Side-chain edits in a minibinder for low molecular weight phosphotyrosine protein phosphatase

The starting design is a 66-residue minibinder that lays its second and third helices against a surface formed mostly by loops of its target, vertebrate low molecular weight phosphotyrosine protein phosphatase. None of these binders has been made or assayed, so all structures and binding effects are predictions.

Target sequence: MKRRVLFVCFGNTCRSPMAEAIFKKLVAERGISDQWDADSAGTSNFALGCQPDNRALGCLARHGLSSNHRGRQITKSDFMEFDYIFCMDTRNLSLLEQFSKDFVNAKAHPLLLGSLDPHEELIISDPFNGGSREYERAYEQCLRCIQAFLSTHS

Starting design: QTEQDKAFEKFSKEKLKELKEFVKKNGSAESRNFMFRIIYEAARKFSDEHINKLGTEMRAVLKAAQ

Co-folded model of the target and the binder:
């Protein structure tokens, strides 16, 4: 039986698809893909059905990764079906906490992914208005947090 | 509330017009990127409810251009 992790950001075009791809790669490398599923979603609706931002795909490609994800918005069902919901920044967290406030029998409560970072960089900032350096930083933050997560949950 | 709603409606009307003109001259990938830039500008000023309303309308503009 698989445990399920959902990564959430604003658009579901940059940070959360990268986190999803990193997670899938790490579980495969550890030989535990049969124990884990991952997905990603956004707090907004504008990128529904869109592939990730080309700069996020470029960042993944530089690290030997890819993504076939298509953008979607988080739903109430996600809180009932996922064991873990990780978001990227305080705007994400505030919205998700309010959205899920009255959910009965939710399996997951939203947490900042950066709360797991051994470097204590709590916020994984939106790289959309930045350059390749900002995408690489977000990638590295997601990688550290996911490595830490798997080390304590496997 | 009412002041921000009025500002949002003005912003939305102007940006939807700009997007409609942009899609006439550009391909689908460029038009999606243009929409994304507008959404990010809106996110600096307006609520998540406003952003979702605008996103719905903009996706409809892109779909109609196909």
């Amino acid at each position: 039986m698989k445990r399920r992790v959902l990564f959430v950001c604003f658009g579901n075009t940059c940070r959360s698809p990268m986190a999803e791809a990193i997670f899938k790669k790490l579980v495969a490398e550890r030989g535990i893909s049969d124990q884990w599923d991952a997905d990603s979603a956004g707090t907004s609706n504008f990128a529904l059905g869109c592939q990730p931002d080309n700069r996020a795909l470029g960042c993944l490609a530089r690290h030997g990764l890819s993504s076939n994800h298509r953008g979607r918005q988080i739903t109430k069902s996600d809180f009932m079906e996922f064991d873990y919901i990780f978001c990227m920044d305080t705007r994400n967290l505030s919205l998700l906490e309010q959205f899920s406030k009255d959910f009965v029998n939710a399996k997951a409560h939203p947490l900042l992914l950066g709360s797991l970072d051994p470097h204590e960089e709590l916020i994984i900032s939106d790289p959309f208005n930045g350059g390749s350096r900002e995408y690489e930083r977000a990638y590295e933050q997601c990688l550290r947090c996911i490595q830490a997560f798997l080390s304590t949950h496997s | 509330q009412t002041e921000q709603d009025k500002a949002f409606e003005k912003f939305s009307k102007e940006k939807l017009k700009e997007l409609k003109e942009f899609v006439k001259k550009n391909g689908s990938a460029e038009s999606r990127n243009f929409m994304f830039r507008i959404i990010y500008e809106a996110a600096r000023k307006f609520s998540d409810e406003h952003i979702n309303k605008l996103g719905t309308e903009m996706r409809a503009v892109l779909k109609a251009a196909q």

From helix 2, the binder's F36, I39 and Y40 meet an aromatic patch made of target F10, F46 and F128. Binder A43 and F46 form backbone hydrogen bonds with target R91, which also pairs with binder D48. From helix 3, I51 rests against target F10, while N52, T56 and R59 hydrogen-bond to target N45. Each step edits the current lead, the best design so far.

1. The first step is M35L+G55S. Binder M35 grazes target F46, and G55 lies just within reach of target N45 and F46. The predicted consequence is greatly weakened binding. L35 remains marginal, while S55 presses on target F46 and hydrogen-bonds to N45, but binder N52 loses its hydrogen bonds to that asparagine. A side chain in place of glycine may disturb the close fit here, although the two edits are not separated.

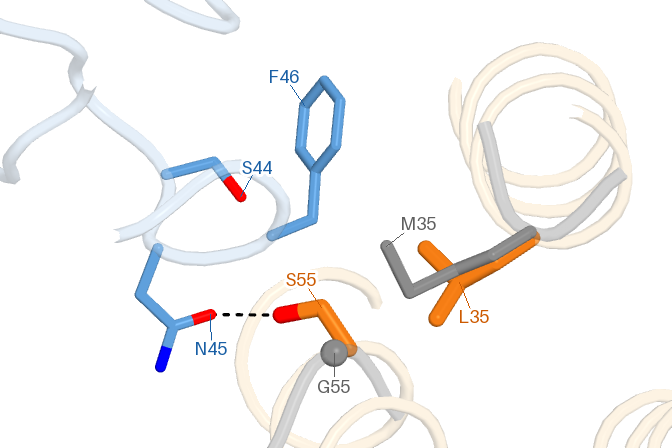
G55S and M35L near target S44, N45 and F46, with old side chains in gray, new ones in orange and target residues in blue. Here and below, any dashes link polar atoms that lie close in one sampled model; the text counts only contacts that most of the models share.

2. F36L replaces a helix 2 ring that contacts target T13, F46, A47, C50 and F128. Binding after this edit is predicted to be sharply reduced. The variant cannot be placed reliably on the target. Leucine is also hydrophobic, but probably lacks the broad, flat face needed to span this site.

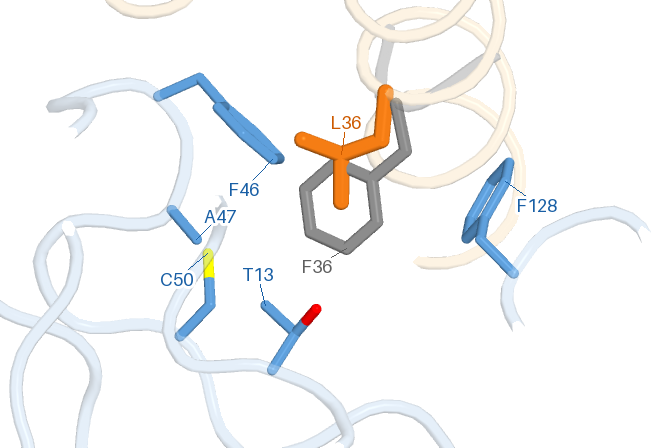
F36L, overlaid on the earlier pose, among target T13, F46, A47, C50 and F128.

3. F36Y+D48G adds a hydroxyl to the same ring and removes a helix 3 side chain that forms a salt bridge with target R91 and touches L95. Should the binder carry both edits, its affinity is expected to hold about steady, and the current lead stays. Y36 keeps target T13, F46 and F128, while G48 makes no lasting contact. The ring seems to matter more than the salt bridge, though a gain from one edit could mask a loss from the other.

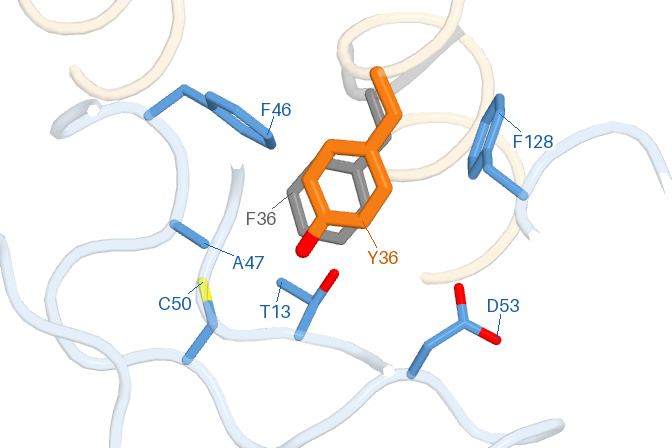
F36Y among target T13, F46, A47, C50, D53 and F128.

4. S47R+T56Q alters a loop serine that brushes target R91 and a helix 3 threonine that hydrogen-bonds to target N45. In this variant, the modelled interaction is much weaker. No dependable binding arrangement emerges. Arginine might repel target R91, or glutamine might be too long to reproduce the threonine's bond.

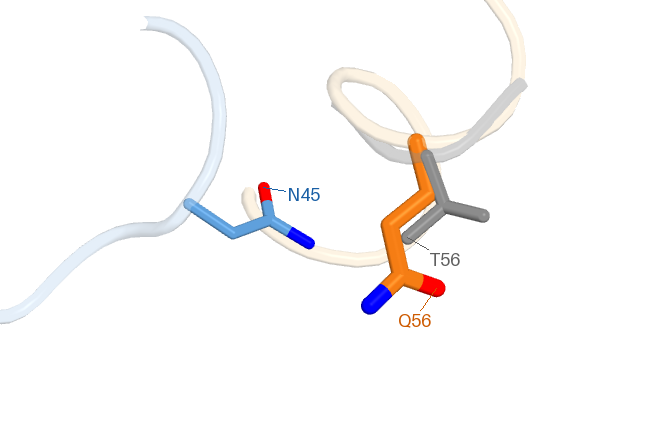
T56Q, overlaid on the earlier pose, beside target N45.

5. I51Q puts an amide in place of the helix 3 isoleucine that rests on target F10. The computed consequence is a large loss of binding. The variant's placement is uncertain, but a polar group would plausibly pay a price for shedding water against a phenyl ring.

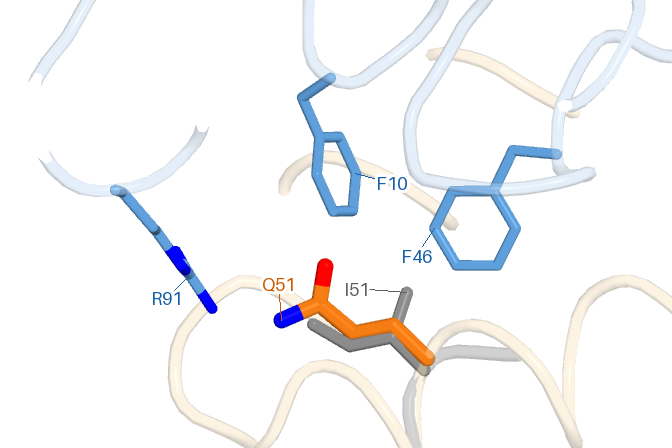
I51Q near target F10, F46 and R91.

6. N33E adds a negative charge at a helix 2 position with no persistent target contact. Predicted binding after this edit improves, and the variant becomes the current lead. E33 lies near target D53, and binder R37 now approaches target R55. Both pairings bring like charges together, so the contacts do not explain the gain.

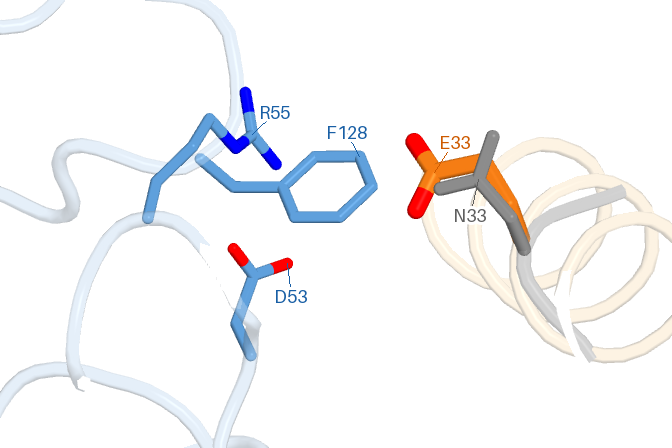
N33E near target D53, R55 and F128.

7. F34K+I39M changes two helix 2 residues: F34 has no regular partner on the target, and I39 sits against target F10 and F46. Should the binder carry this pair, its affinity is expected to fall steeply. The complex is no longer well defined. Flexible methionine may fit the rings less snugly than branched isoleucine, though the lysine could also be responsible.

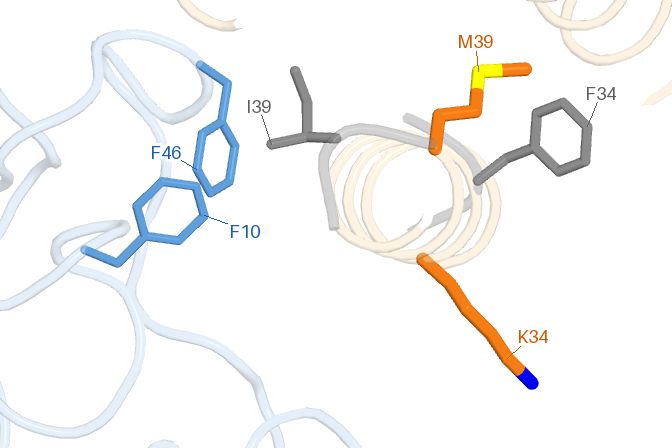
I39M and F34K, overlaid on the earlier pose, with target F10 and F46.

8. Y40L+T56P replaces the tyrosine that lies against target F10, D126 and F128 and hydrogen-bonds to D126, along with the threonine bonded to target N45. In this variant, the predicted interaction is greatly weakened. Its new contacts cannot be trusted. Leucine has neither ring nor hydroxyl, and proline tends to break a helix, so either edit could account for the loss.

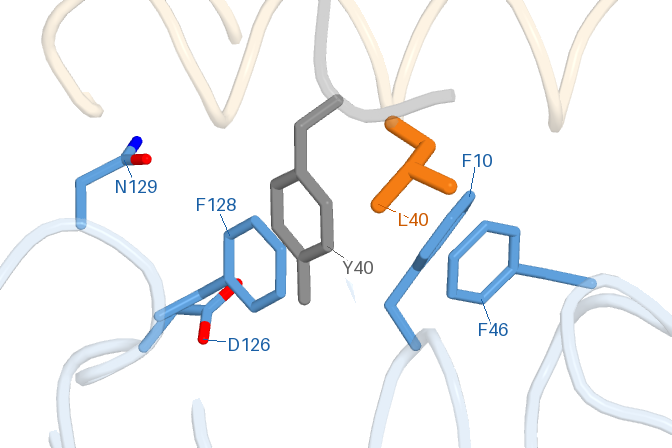
Y40L among target F10, F46, D126, F128 and N129.

9. F34L+M35S shrinks two neighbors on helix 2, of which only M35 reaches the target, lightly touching its F46. The predicted consequence is strengthened binding, and both edits join N33E in the current lead. Neither new residue holds a target contact. Elsewhere, binder Y40 gains target F46, F36 loses target T13, and R37 no longer sits near the like charge of target R55. The benefit may come from a small resettling of the helix, and cannot be assigned to either edit alone.

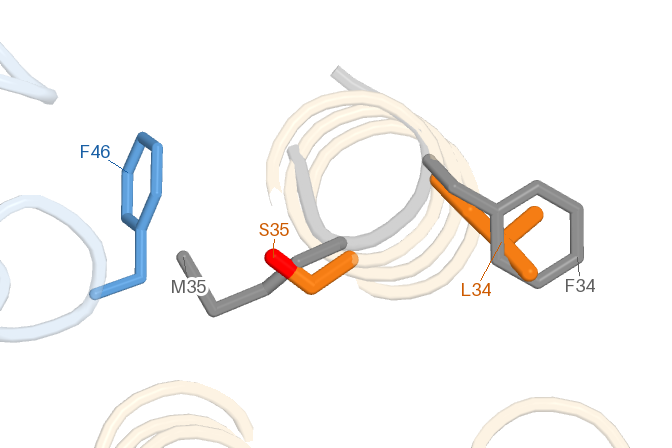
M35S and F34L with target F46.

10. Y40Q+R44L changes the tyrosine, now touching target F10, F46, D126 and F128, and a helix 2 arginine without a stable target contact. Binding after these edits is computed to be much reduced. Q40 keeps the hydrogen bond to target D126 and still meets F10 and F128, but loses target F46, while L44 only skims target R91. Binder E33 picks up target F128, and F36 regains target T13. A hydrogen bond apparently cannot stand in for the ring, although R44L may share the blame.

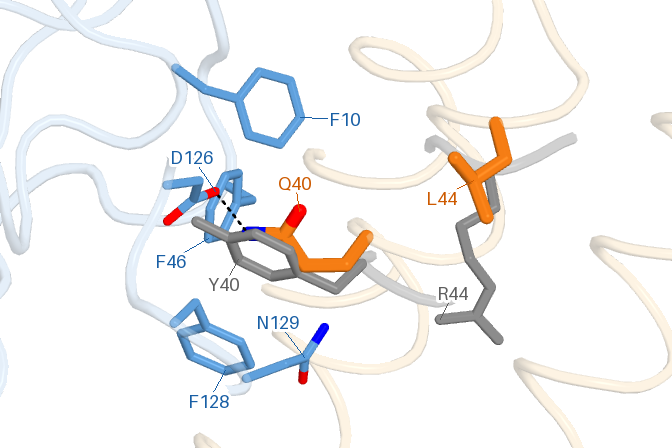
Y40Q and R44L with target F10, F46, D126, F128 and N129.

11. K20R+Y40R puts arginine at the same tyrosine position and at a helix 1 site that does not engage the target. Should the binder carry both, its predicted affinity drops far below that of the current lead. R20 remains unengaged. R40 forms a salt bridge with target D126 and touches F10 and F128, but it too misses target F46. This suggests that filling the aromatic patch counts for more than matching the aspartate's charge.

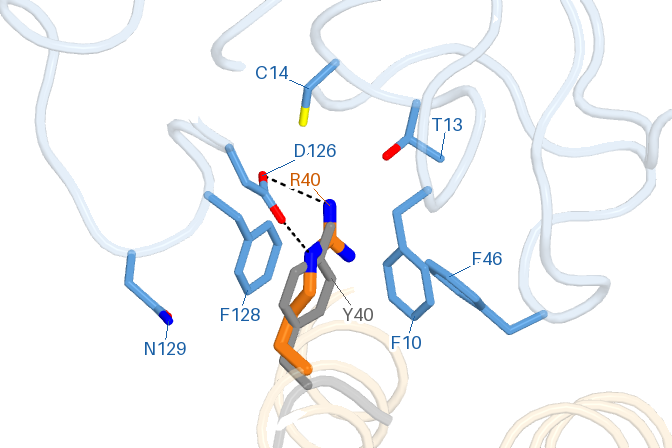
Y40R among target F10, T13, C14, F46, D126, F128 and N129.

12. F36V+I51E replaces the ring lying against target F46, A47 and F128 and the isoleucine on target F10. In this variant, the modelled interaction is severely weakened. It has no clear position on the target. The result agrees with steps 2 and 5, and probably reflects a missing ring at binder position 36, a polar group at 51, or both.

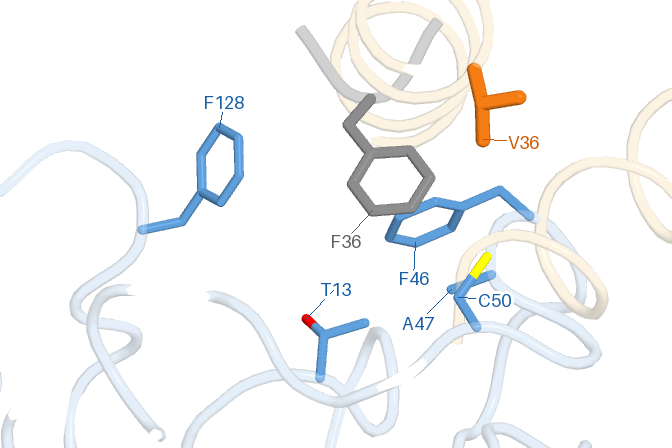
F36V, overlaid on the earlier pose, among target T13, F46, A47, C50 and F128.

13. R37A+Y40F trims a helix 2 arginine that leans on target F128 and removes the tyrosine hydroxyl, the partner of target D126. The expected consequence is far weaker binding. With no trustworthy placement to inspect, the cause may be the missing hydrogen bond, reduced cover for target F128, or the two together.

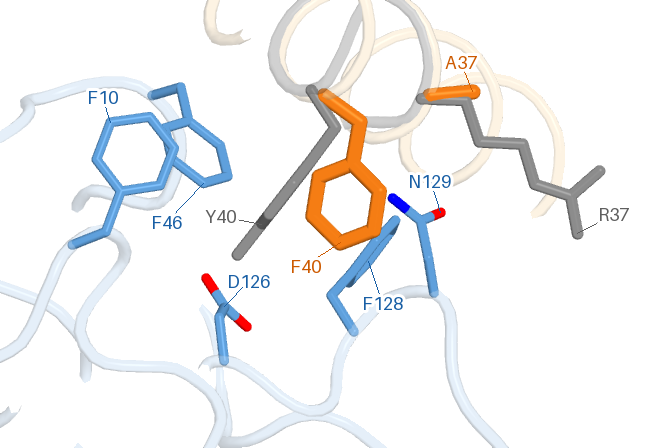
Y40F and R37A, overlaid on the earlier pose, with target F10, F46, D126, F128 and N129.

14. K53E reverses the charge of a helix 3 residue that has no sustained contact with the target. Predicted binding after this edit is greatly reduced. The binder's orientation becomes uncertain, and direct contacts offer no explanation. The lysine might help stabilize the helix that presents binder I51 and N52.

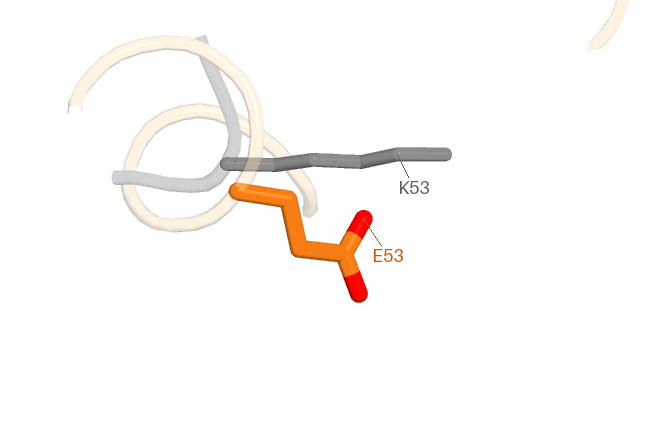
K53E, overlaid on the earlier pose, with no target residue close enough to be drawn.

15. K6R+R44E exchanges one basic residue for another on helix 1 and reverses a charge on helix 2, both at positions lacking steady target contact. Should the binder carry this pair, its affinity is expected to rise, and both edits pass into the current lead. Neither new side chain engages the target, so contacts leave the gain unexplained. Longer-range attraction between E44 and target R91 is conceivable, but K6R may also contribute.

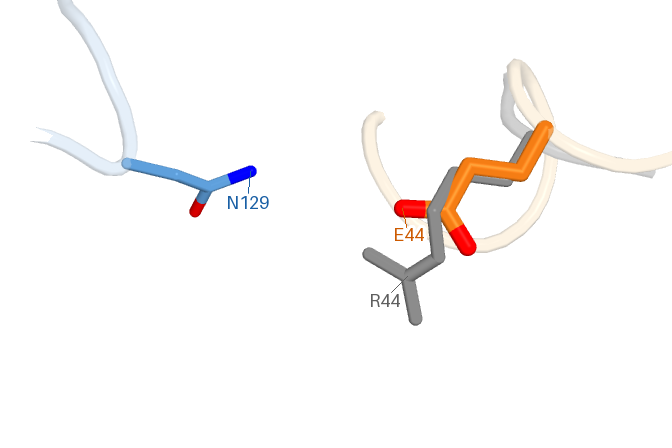
R44E near target N129.

16. I39L+Y40F moves a branch in the side chain touching target F10 and F46 and removes the hydroxyl that bonds to target D126. In this variant, the computed interaction is much weaker. No convincing complex forms. Y40F is common to this step and step 13, which points to a role for the hydroxyl, though the edit is never made alone.

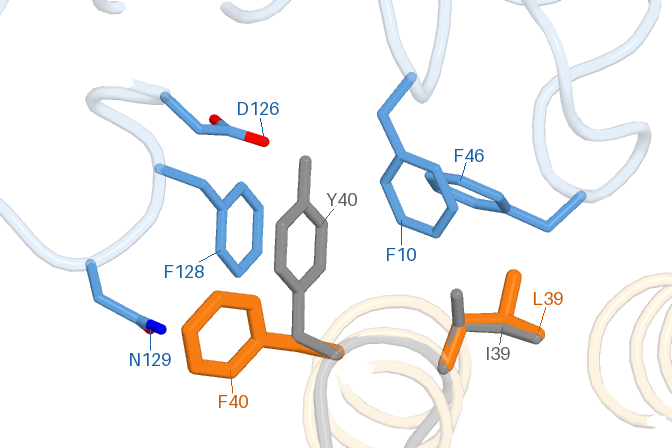
Y40F and I39L, overlaid on the earlier pose, with target F10, F46, D126, F128 and N129.

17. Y40E substitutes a carboxylate for the phenol lying among target F10, F46, D126 and F128. The predicted consequence is a steep loss of binding. The variant finds no reliable seat. Glutamate presumably gives up the aromatic packing while bringing a negative charge toward target D126.

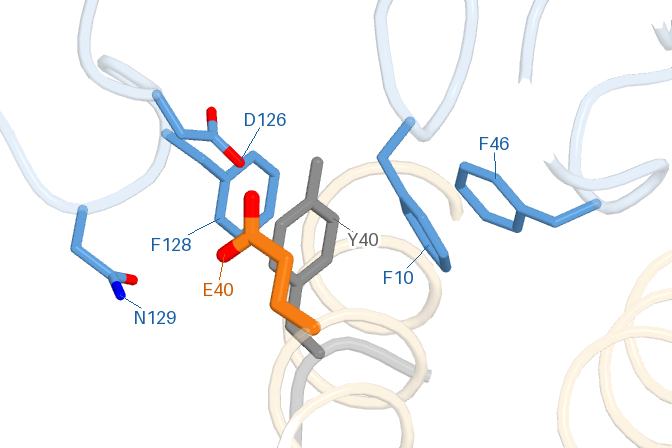
Y40E among target F10, F46, D126, F128 and N129.

18. I39R+G55R introduces arginines in place of the isoleucine on target F10 and F46 and the glycine that just reaches target N45 and F46. Binding after these edits is predicted to be far poorer. The binder shifts, with R39 leaving target F10 to lie on target F46 and bond to its backbone, and binder R55 bonding to the backbone of target N45 and touching L48. Binder F36, R37 and A43 gain contacts with target T13, N129 and F46, respectively, but the backbone hydrogen bonds and salt bridge to target R91 disappear. The long side chains probably lever the binder out of its original position.

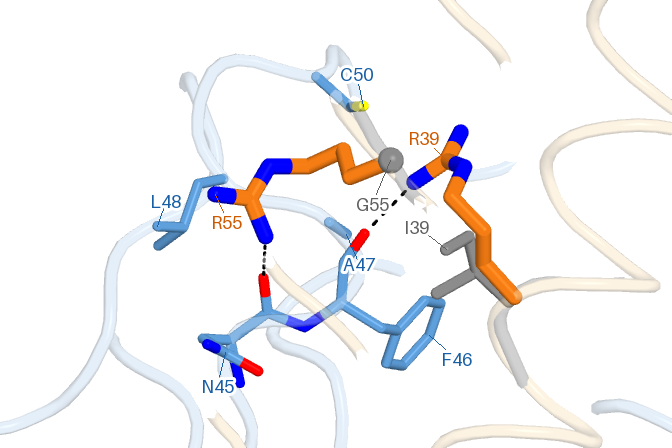
I39R and G55R, with the old binder overlaid on the new pose, near target N45, F46, A47, L48 and C50.

The best design overall is the lead from step 15, carrying K6R+N33E+F34L+M35S+R44E. It is predicted to bind far better than the starting design, and its interface is modelled with confidence.

Final design: QTEQDRAFEKFSKEKLKELKEFVKKNGSAESRELSFRIIYEAAEKFSDEHINKLGTEMRAVLKAAQ

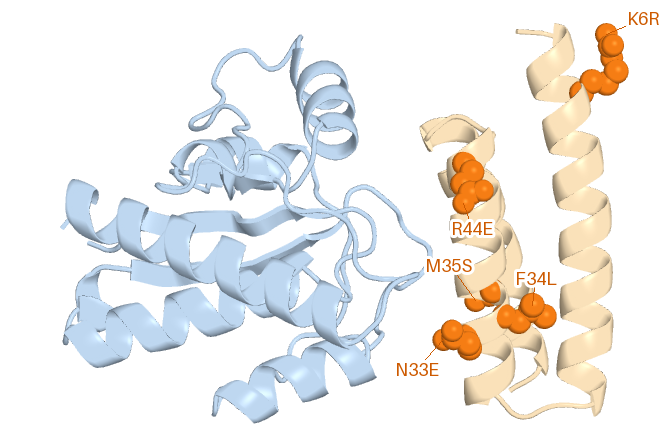
The whole final complex, with the target in pale blue, the binder in pale orange and side chains that differ from the start as orange spheres.

The predictions favor a binder that covers target F10, F46 and F128 with well-fitted aromatic and hydrophobic side chains. Binder position 36 calls for a ring, either phenylalanine or apparently tyrosine. Position 40 favors tyrosine, which combines aromatic packing with a hydrogen bond to target D126; every variant that replaces it fares far worse. Isoleucine is best retained at 51 and at 39, though the evidence for 39 comes only from paired edits.

Around this center, the favored arrangement keeps binder N52, T56 and R59 bonded to target N45, with glycine at 55 leaving room. It also keeps R32 against target C50, R37 against target F128, and the backbone of binder A43 and F46 bonded to target R91, whereas the salt bridge from D48 appears dispensable. The predictions argue against smaller aliphatic residues at the aromatic positions, polar or charged replacements facing target F10, added bulk at 55 and glutamate at 53. All the predicted gains come from positions with little or no direct target contact, so the favored course is to preserve the center and vary its surroundings, checking each change.